The target is a bacterial DUF4359 domain-containing protein.

Target sequence: MNFIARFLVFLGLIGTCSFCDAADIPCAARAMDRAKQLLTFHSGPDDRMTIDKTVKQLPSMRNPEDRTQKFDVLEIWGYIYKGRYRMRFIYYNSPATSCLLMGEEILEYARP

Starting minibinder sequence: QPPLYRIKIFFDMSLSALGRRAVRRISRRRLRRFLRALGYSSSRVRVIELRDRYAIVEVDGVPAIVYPRAPPDQ

All structures and binding changes here come from a model's assessment of each variant's interface, not from measurement.

## Mutant 1: positions 11 and 71

What does F11→S + P71→L, in the binder's first strand and tail loop, do to binding?

Prediction: Binding is much weaker. Binder F11 originally grazes target M102 and G103, while P71 rests against target E104. The mutant cannot be placed reliably on the target, and the effects of the two mutations cannot be separated.

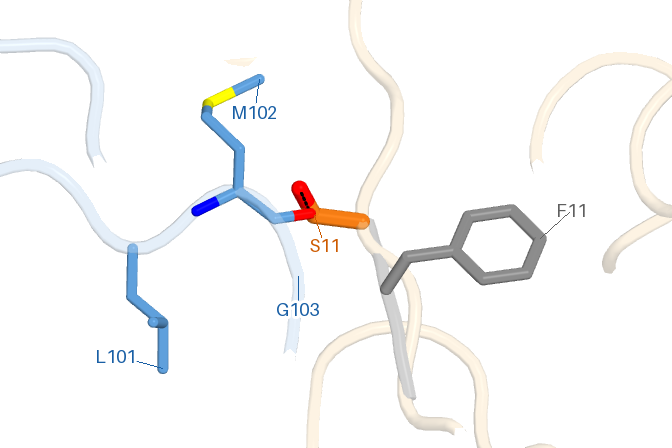
F11→S near target L101, M102 and G103, with the old side chain gray, the new one orange and target residues blue. Dashes in these pictures mark polar contacts in a single prediction; some don't hold up in repeat predictions, and the text doesn't count them.

## Mutant 2: position 9

Does I9→L, a swap between isomers in the first strand, matter?

Prediction: The effect is negative, so the starting design remains the running best. Both side chains lie against target E105, leaving the contacts uninformative. Isoleucine's β-branched shape may suit a strand better.

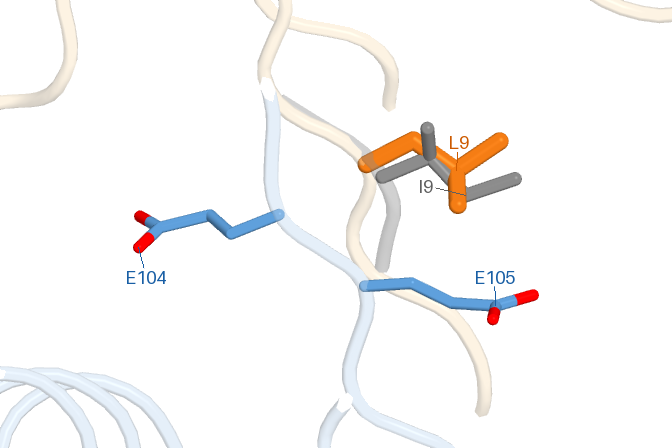
I9→L beside target E104 and E105.

## Mutant 3: positions 7 and 34

How does I7→R + F34→Y, in the first strand and first helix, fare?

Prediction: Binding is stronger, and this becomes the running best. Binder R7 keeps isoleucine's contact with target L107 and adds a salt bridge to E105, despite the nearby positive charge of target R86. Where F34 only brushes target P64, Y34 settles against P64 and E65. Either mutation could supply the gain.

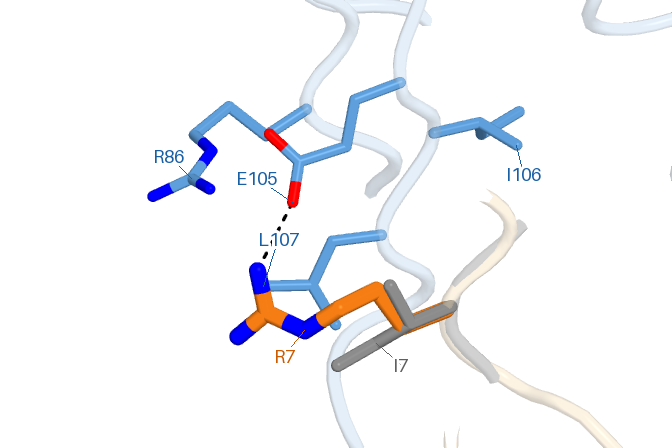
I7→R among target R86, E105, I106 and L107.

## Mutant 4: position 10

What happens when F10→N puts a small polar residue in the first strand?

Prediction: Binding weakens sharply. Asparagine retains the backbone hydrogen bond and packing with target E104 but loses the contact with target F41. This suggests that strand pairing needs the support of the two aromatic rings meeting.

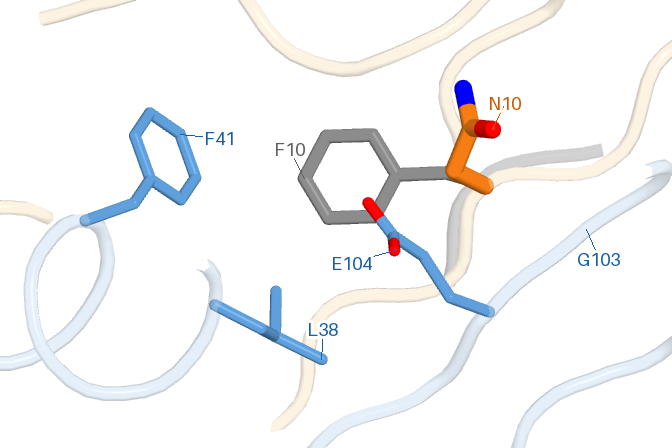
F10→N with target L38, F41, G103 and E104.

## Mutant 5: position 8

How does the same strand respond to K8→T?

Prediction: The effect is strongly negative. Binder K8 lies along target F41 and I106, hydrogen-bonds to H42 and pairs with the I106 backbone. Threonine has less reach, which may matter in this design, but the mutant's placement is too uncertain to tell.

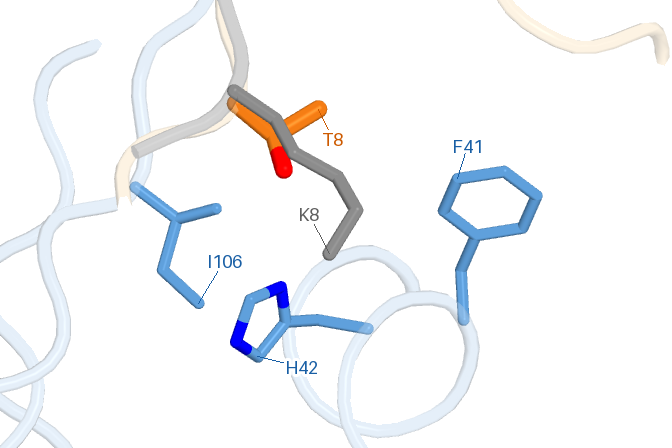
K8→T near target F41, H42 and I106.

## Mutant 6: position 6

What follows from R6→Y in the loop before that strand?

Prediction: Binding is far weaker. Binder R6 sits against target E108, and their backbones share a hydrogen bond. With tyrosine, no dependable bound arrangement emerges. A flexible, positive side chain may suit this acidic neighbor better than a ring.

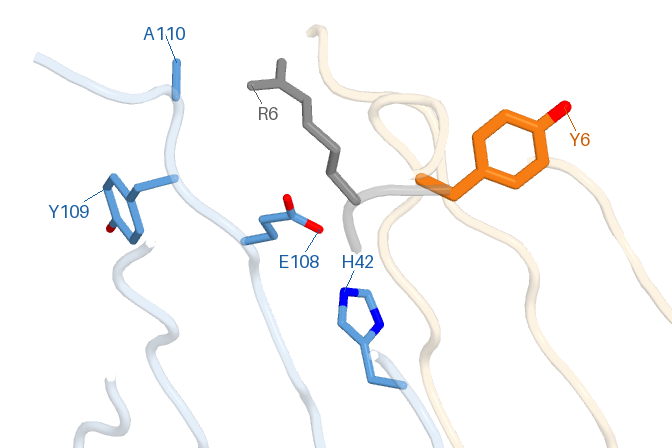
R6→Y, laid onto the earlier design's pose, with target H42, E108, Y109 and A110.

## Mutant 7: position 30

What if R30→F exchanges a charge for a ring in the first helix?

Prediction: There is a large loss in binding. The salt bridge from binder R30 to target E65 disappears, and phenylalanine finds no lasting partner. Binder F10 gains target L38, but F11 loses target M61 and I90, and Y34 loses target P64. The charge pair probably helps seat the helix.

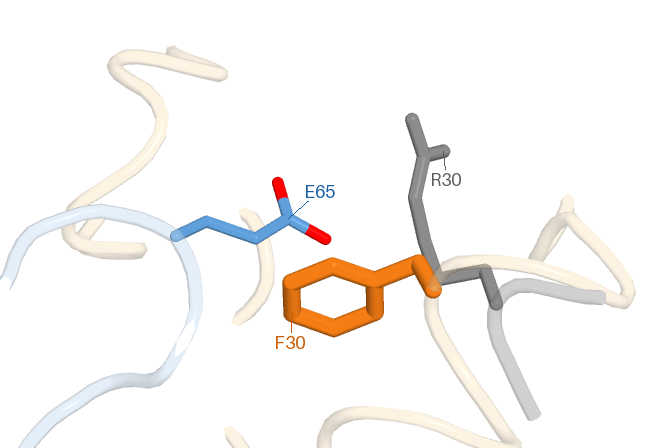
R30→F beside target E65.

## Mutant 8: position 6

How does R6→W play out in the opening loop?

Prediction: Binding is much weaker. No trustworthy pose replaces the one in which binder R6 meets target E108. Tryptophan thus echoes tyrosine, though lost charge and added ring bulk remain equally possible causes.

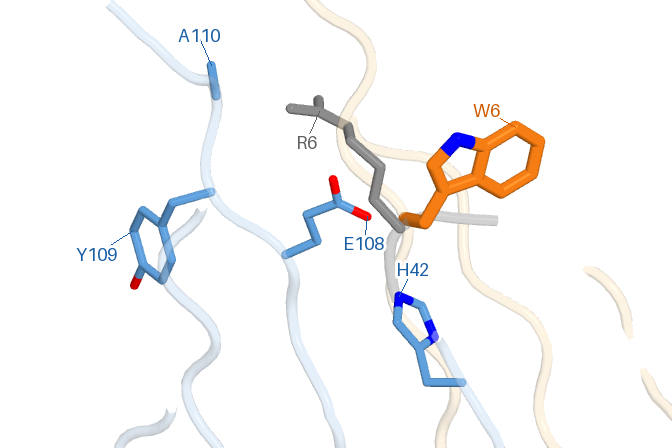
R6→W with target H42, E108, Y109 and A110.

## Mutant 9: positions 7 and 8

What do adjacent tyrosines, R7→Y + K8→Y, do in the first strand?

Prediction: Their effect is strongly negative. Binder Y7 touches target I106 and L107 but gives up the E105 salt bridge. Y8 keeps its contacts with target F41 and I106, yet leans on H42 without lysine's hydrogen bond. The added packing apparently cannot replace the polar interactions, although neither mutation is tested alone.

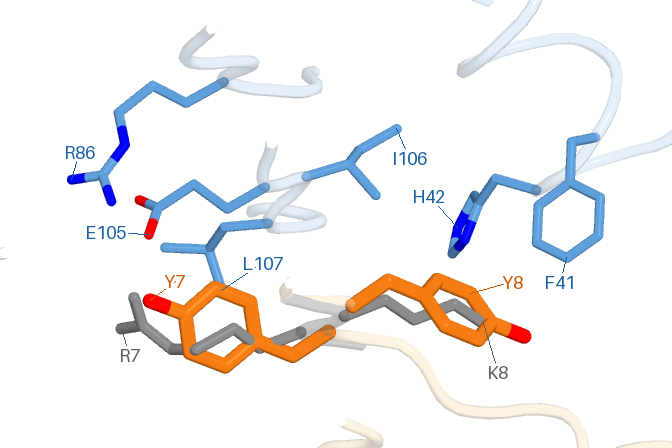
R7→Y + K8→Y among target F41, H42, R86, E105, I106 and L107.

## Mutant 10: positions 37 and 73

Which way does A37→M + D73→N, in the first helix and tail, move binding?

Prediction: It becomes weaker. Binder M37 extends alanine's contact with target P64 to M61, F71 and I90, while N73 loses aspartate's faint contact with target R34. Binder L18 gains target Q69, but binder F11 and L38 both lose target M61. Methionine may be competing with its neighbors for one hydrophobic patch.

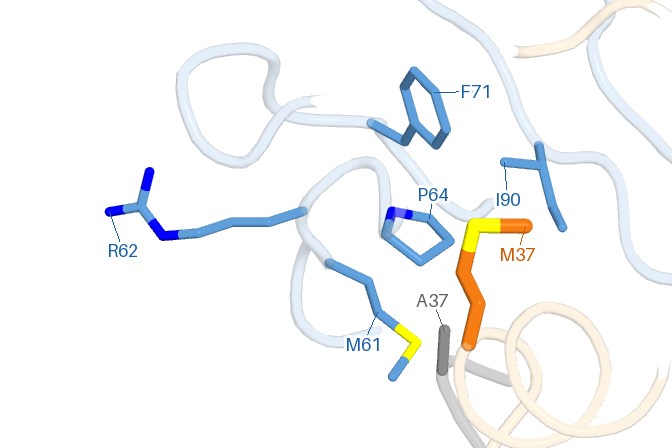
A37→M near target M61, P64, F71 and I90.

## Mutant 11: position 11

What is the effect of F11→N in the first strand?

Prediction: Binding falls steeply. In the running best, binder F11 nestles against target M61, P64 and I90, whereas the mutant has no reliable placement. A small polar amide is probably a poor match for this nonpolar surface, consistent with the earlier mutant containing serine here.

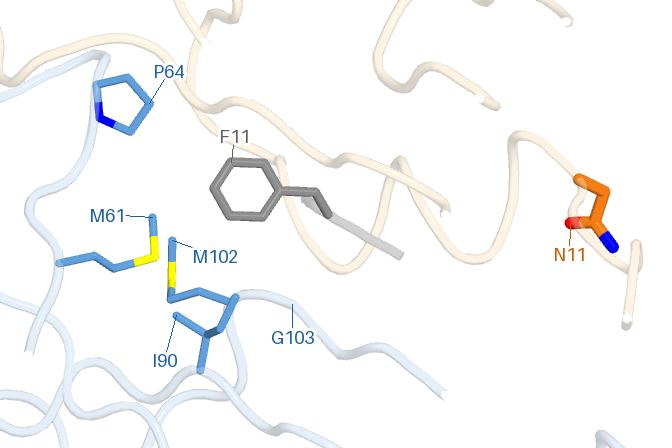
F11→N, laid onto the earlier design's pose, with target M61, P64, I90, M102 and G103.

## Mutant 12: position 4

Does L4→R in the opening loop change anything?

Prediction: Binding strengthens, and R4 joins the running best. Neither leucine nor arginine touches the target consistently, so the contacts do not explain the gain.

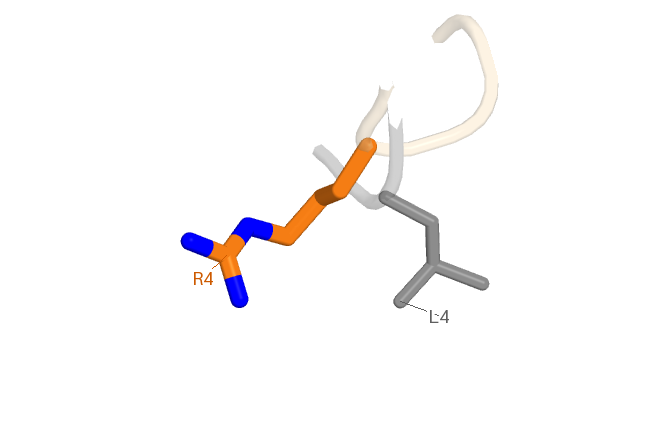
L4→R, with no target residue close enough to draw.

## Mutant 13: positions 8 and 15

What comes of K8→T + L15→G, in the first strand and the loop after it?

Prediction: The effect is positive, and both mutations carry forward. Binder T8 keeps only the backbone hydrogen bond to target I106, and G15 gives up leucine's contacts with target L100 and M102. Meanwhile, binder R7 gains packing against target E105, and F11 reaches target F71.

K8→T alone is strongly unfavorable in mutant 5, so context matters. Glycine may let the loop settle differently, but R4 is also new since that test.

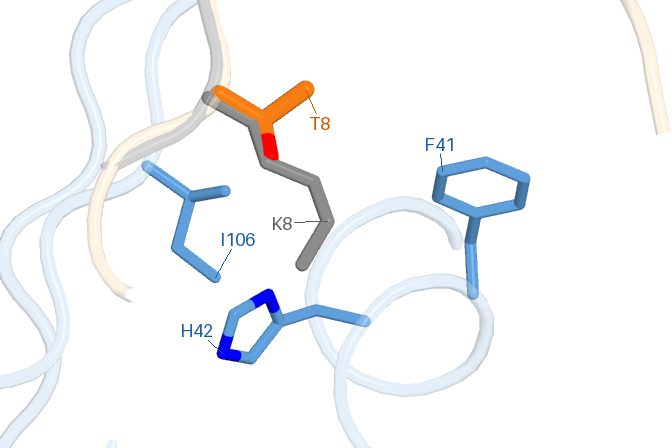
K8→T beside target F41, H42 and I106.

## Mutant 14: position 16

How does S16→R, next along that loop, affect binding?

Prediction: Binding is stronger, making this the running best. Neither residue has a steady partner on the target, and binder R7 loses its packing against target E105. These contacts leave the improvement unexplained.

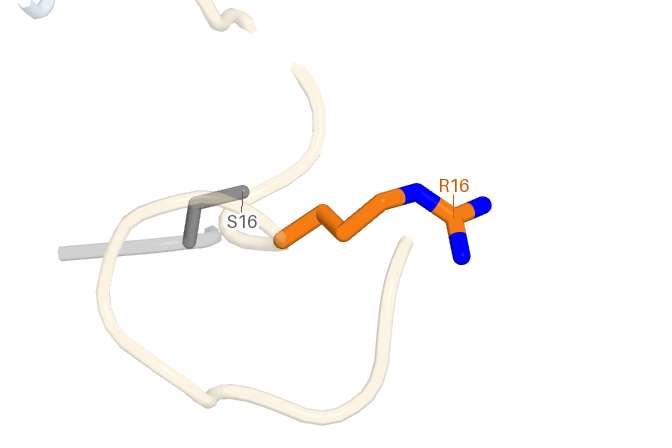
S16→R, with no target residue near enough to show.

## Mutant 15: positions 7 and 38

What about R7→K + L38→M, in the binder's first strand and first helix?

Prediction: Binding is far weaker. Binder K7 stays near target R86 and L107 and makes a salt bridge to E105 that R7 now lacks. M38 keeps leucine's contacts with target M61 and I90 and adds E105. However, binder F11 loses target M61, F71 and I90, which may outweigh these local gains.

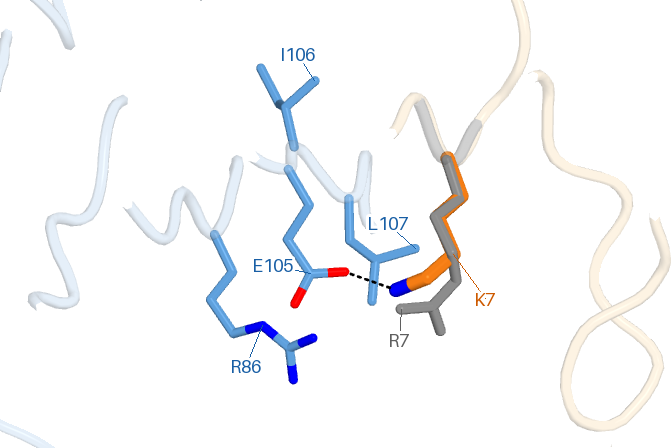
R7→K among target R86, E105, I106 and L107.

## Mutant 16: positions 5 and 20

How do two loop mutations, Y5→T + R20→W, fare together?

Prediction: The effect is large and negative. Binder T5 loses tyrosine's light touch on target H42. Where R20 skims target D66 and Q69, W20 presses against N63 and E65. Binder F11 and A17 both lose target M102, with A17 shifting to L100. That rearrangement may be costly, but either mutation could cause it.

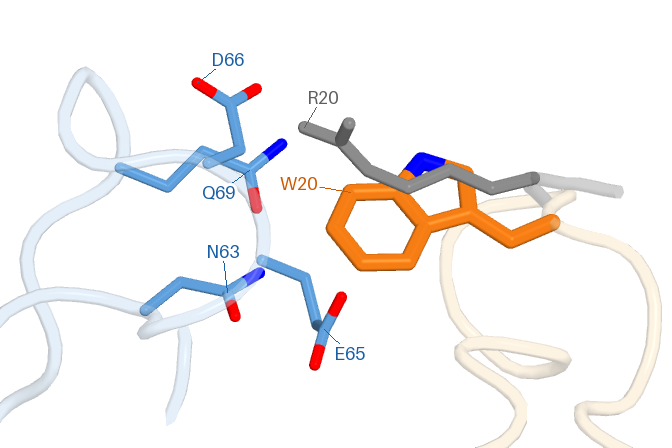
R20→W near target N63, E65, D66 and Q69.

## Mutant 17: positions 11 and 74

What does F11→L + Q74→K do, in the first strand and at the binder's C-terminus?

Prediction: Binding weakens. Binder F11 contacts target M61, F71, I90, M102 and G103, while L11 only grazes I90, M102 and G103. K74 loses glutamine's marginal contacts with target R34 and Q37. Binder R16 and A17 gain hydrogen bonds to the target, but L18 loses target Y92 and M102. Leucine plausibly underfills the patch, though K74 may contribute.

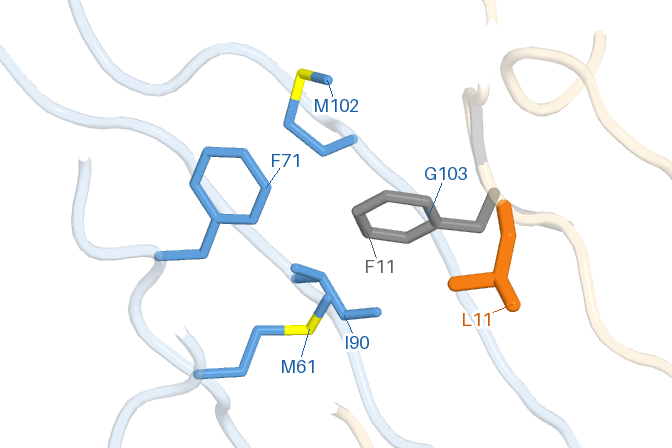
F11→L with target M61, F71, I90, M102 and G103.

## Mutant 18: positions 6 and 11

What results from R6→Y + F11→L, in the opening loop and first strand?

Prediction: Binding is much weaker. The running best has binder R6 paired with the backbone of target E108 and F11 in the hydrophobic patch, but this mutant cannot be positioned with confidence. The result agrees with the earlier mutants containing either mutation.

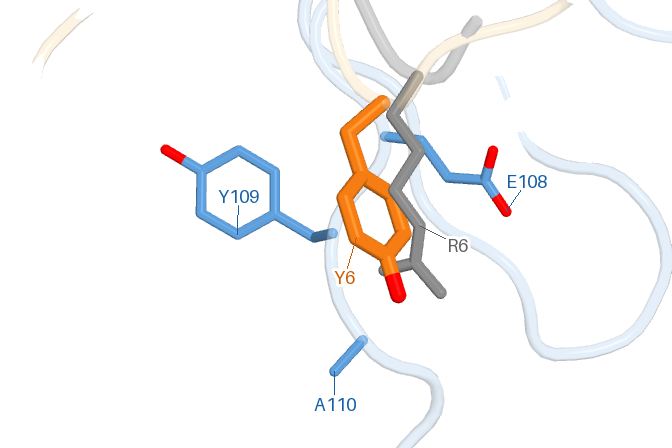
R6→Y beside target E108, Y109 and A110.

## What the predictions favor

The overall best is mutant 14, carrying L4→R + I7→R + K8→T + L15→G + S16→R + F34→Y. Its interface is modelled with confidence, and its predicted binding is much stronger than the starting design's.

Final sequence: QPPRYRRTIFFDMSGRALGRRAVRRISRRRLRRYLRALGYSSSRVRVIELRDRYAIVEVDGVPAIVYPRAPPDQ

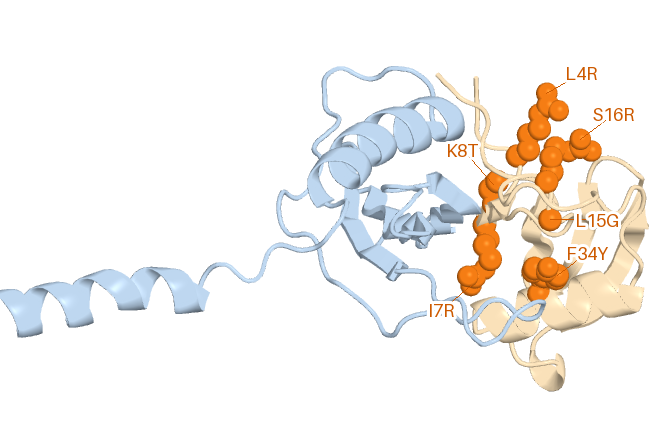
The final complex, with the target pale blue, the binder pale orange and side chains that differ from the start as orange spheres.

The predictions favor a binder strand paired with the target's, with backbone hydrogen bonds from binder positions 6, 8, 10 and 12 to target E108, I106, E104 and M102. Two phenylalanines appear to anchor it: F10 against target F41, and F11 in the patch formed by target M61, F71, I90 and M102. Arginine is preferred to aromatic rings at position 6, and isoleucine to leucine at 9.

On the binder's helix, the favored design has R30 and R33 forming salt bridges with target E65, Y34 and a small A37 against target P64, and L38 against target M61 and I90. Nearby, binder Y40 hydrogen-bonds to target E105. Binder R7 with Y34, and T8 with G15, are supported only as pairs, while R4 and R16 help without steady contacts.

The predictions argue against shrinking either phenylalanine or making it polar, and against replacing R6 or R30 with a ring. They also suggest avoiding new contacts that come at the expense of binder F11's place in the hydrophobic patch.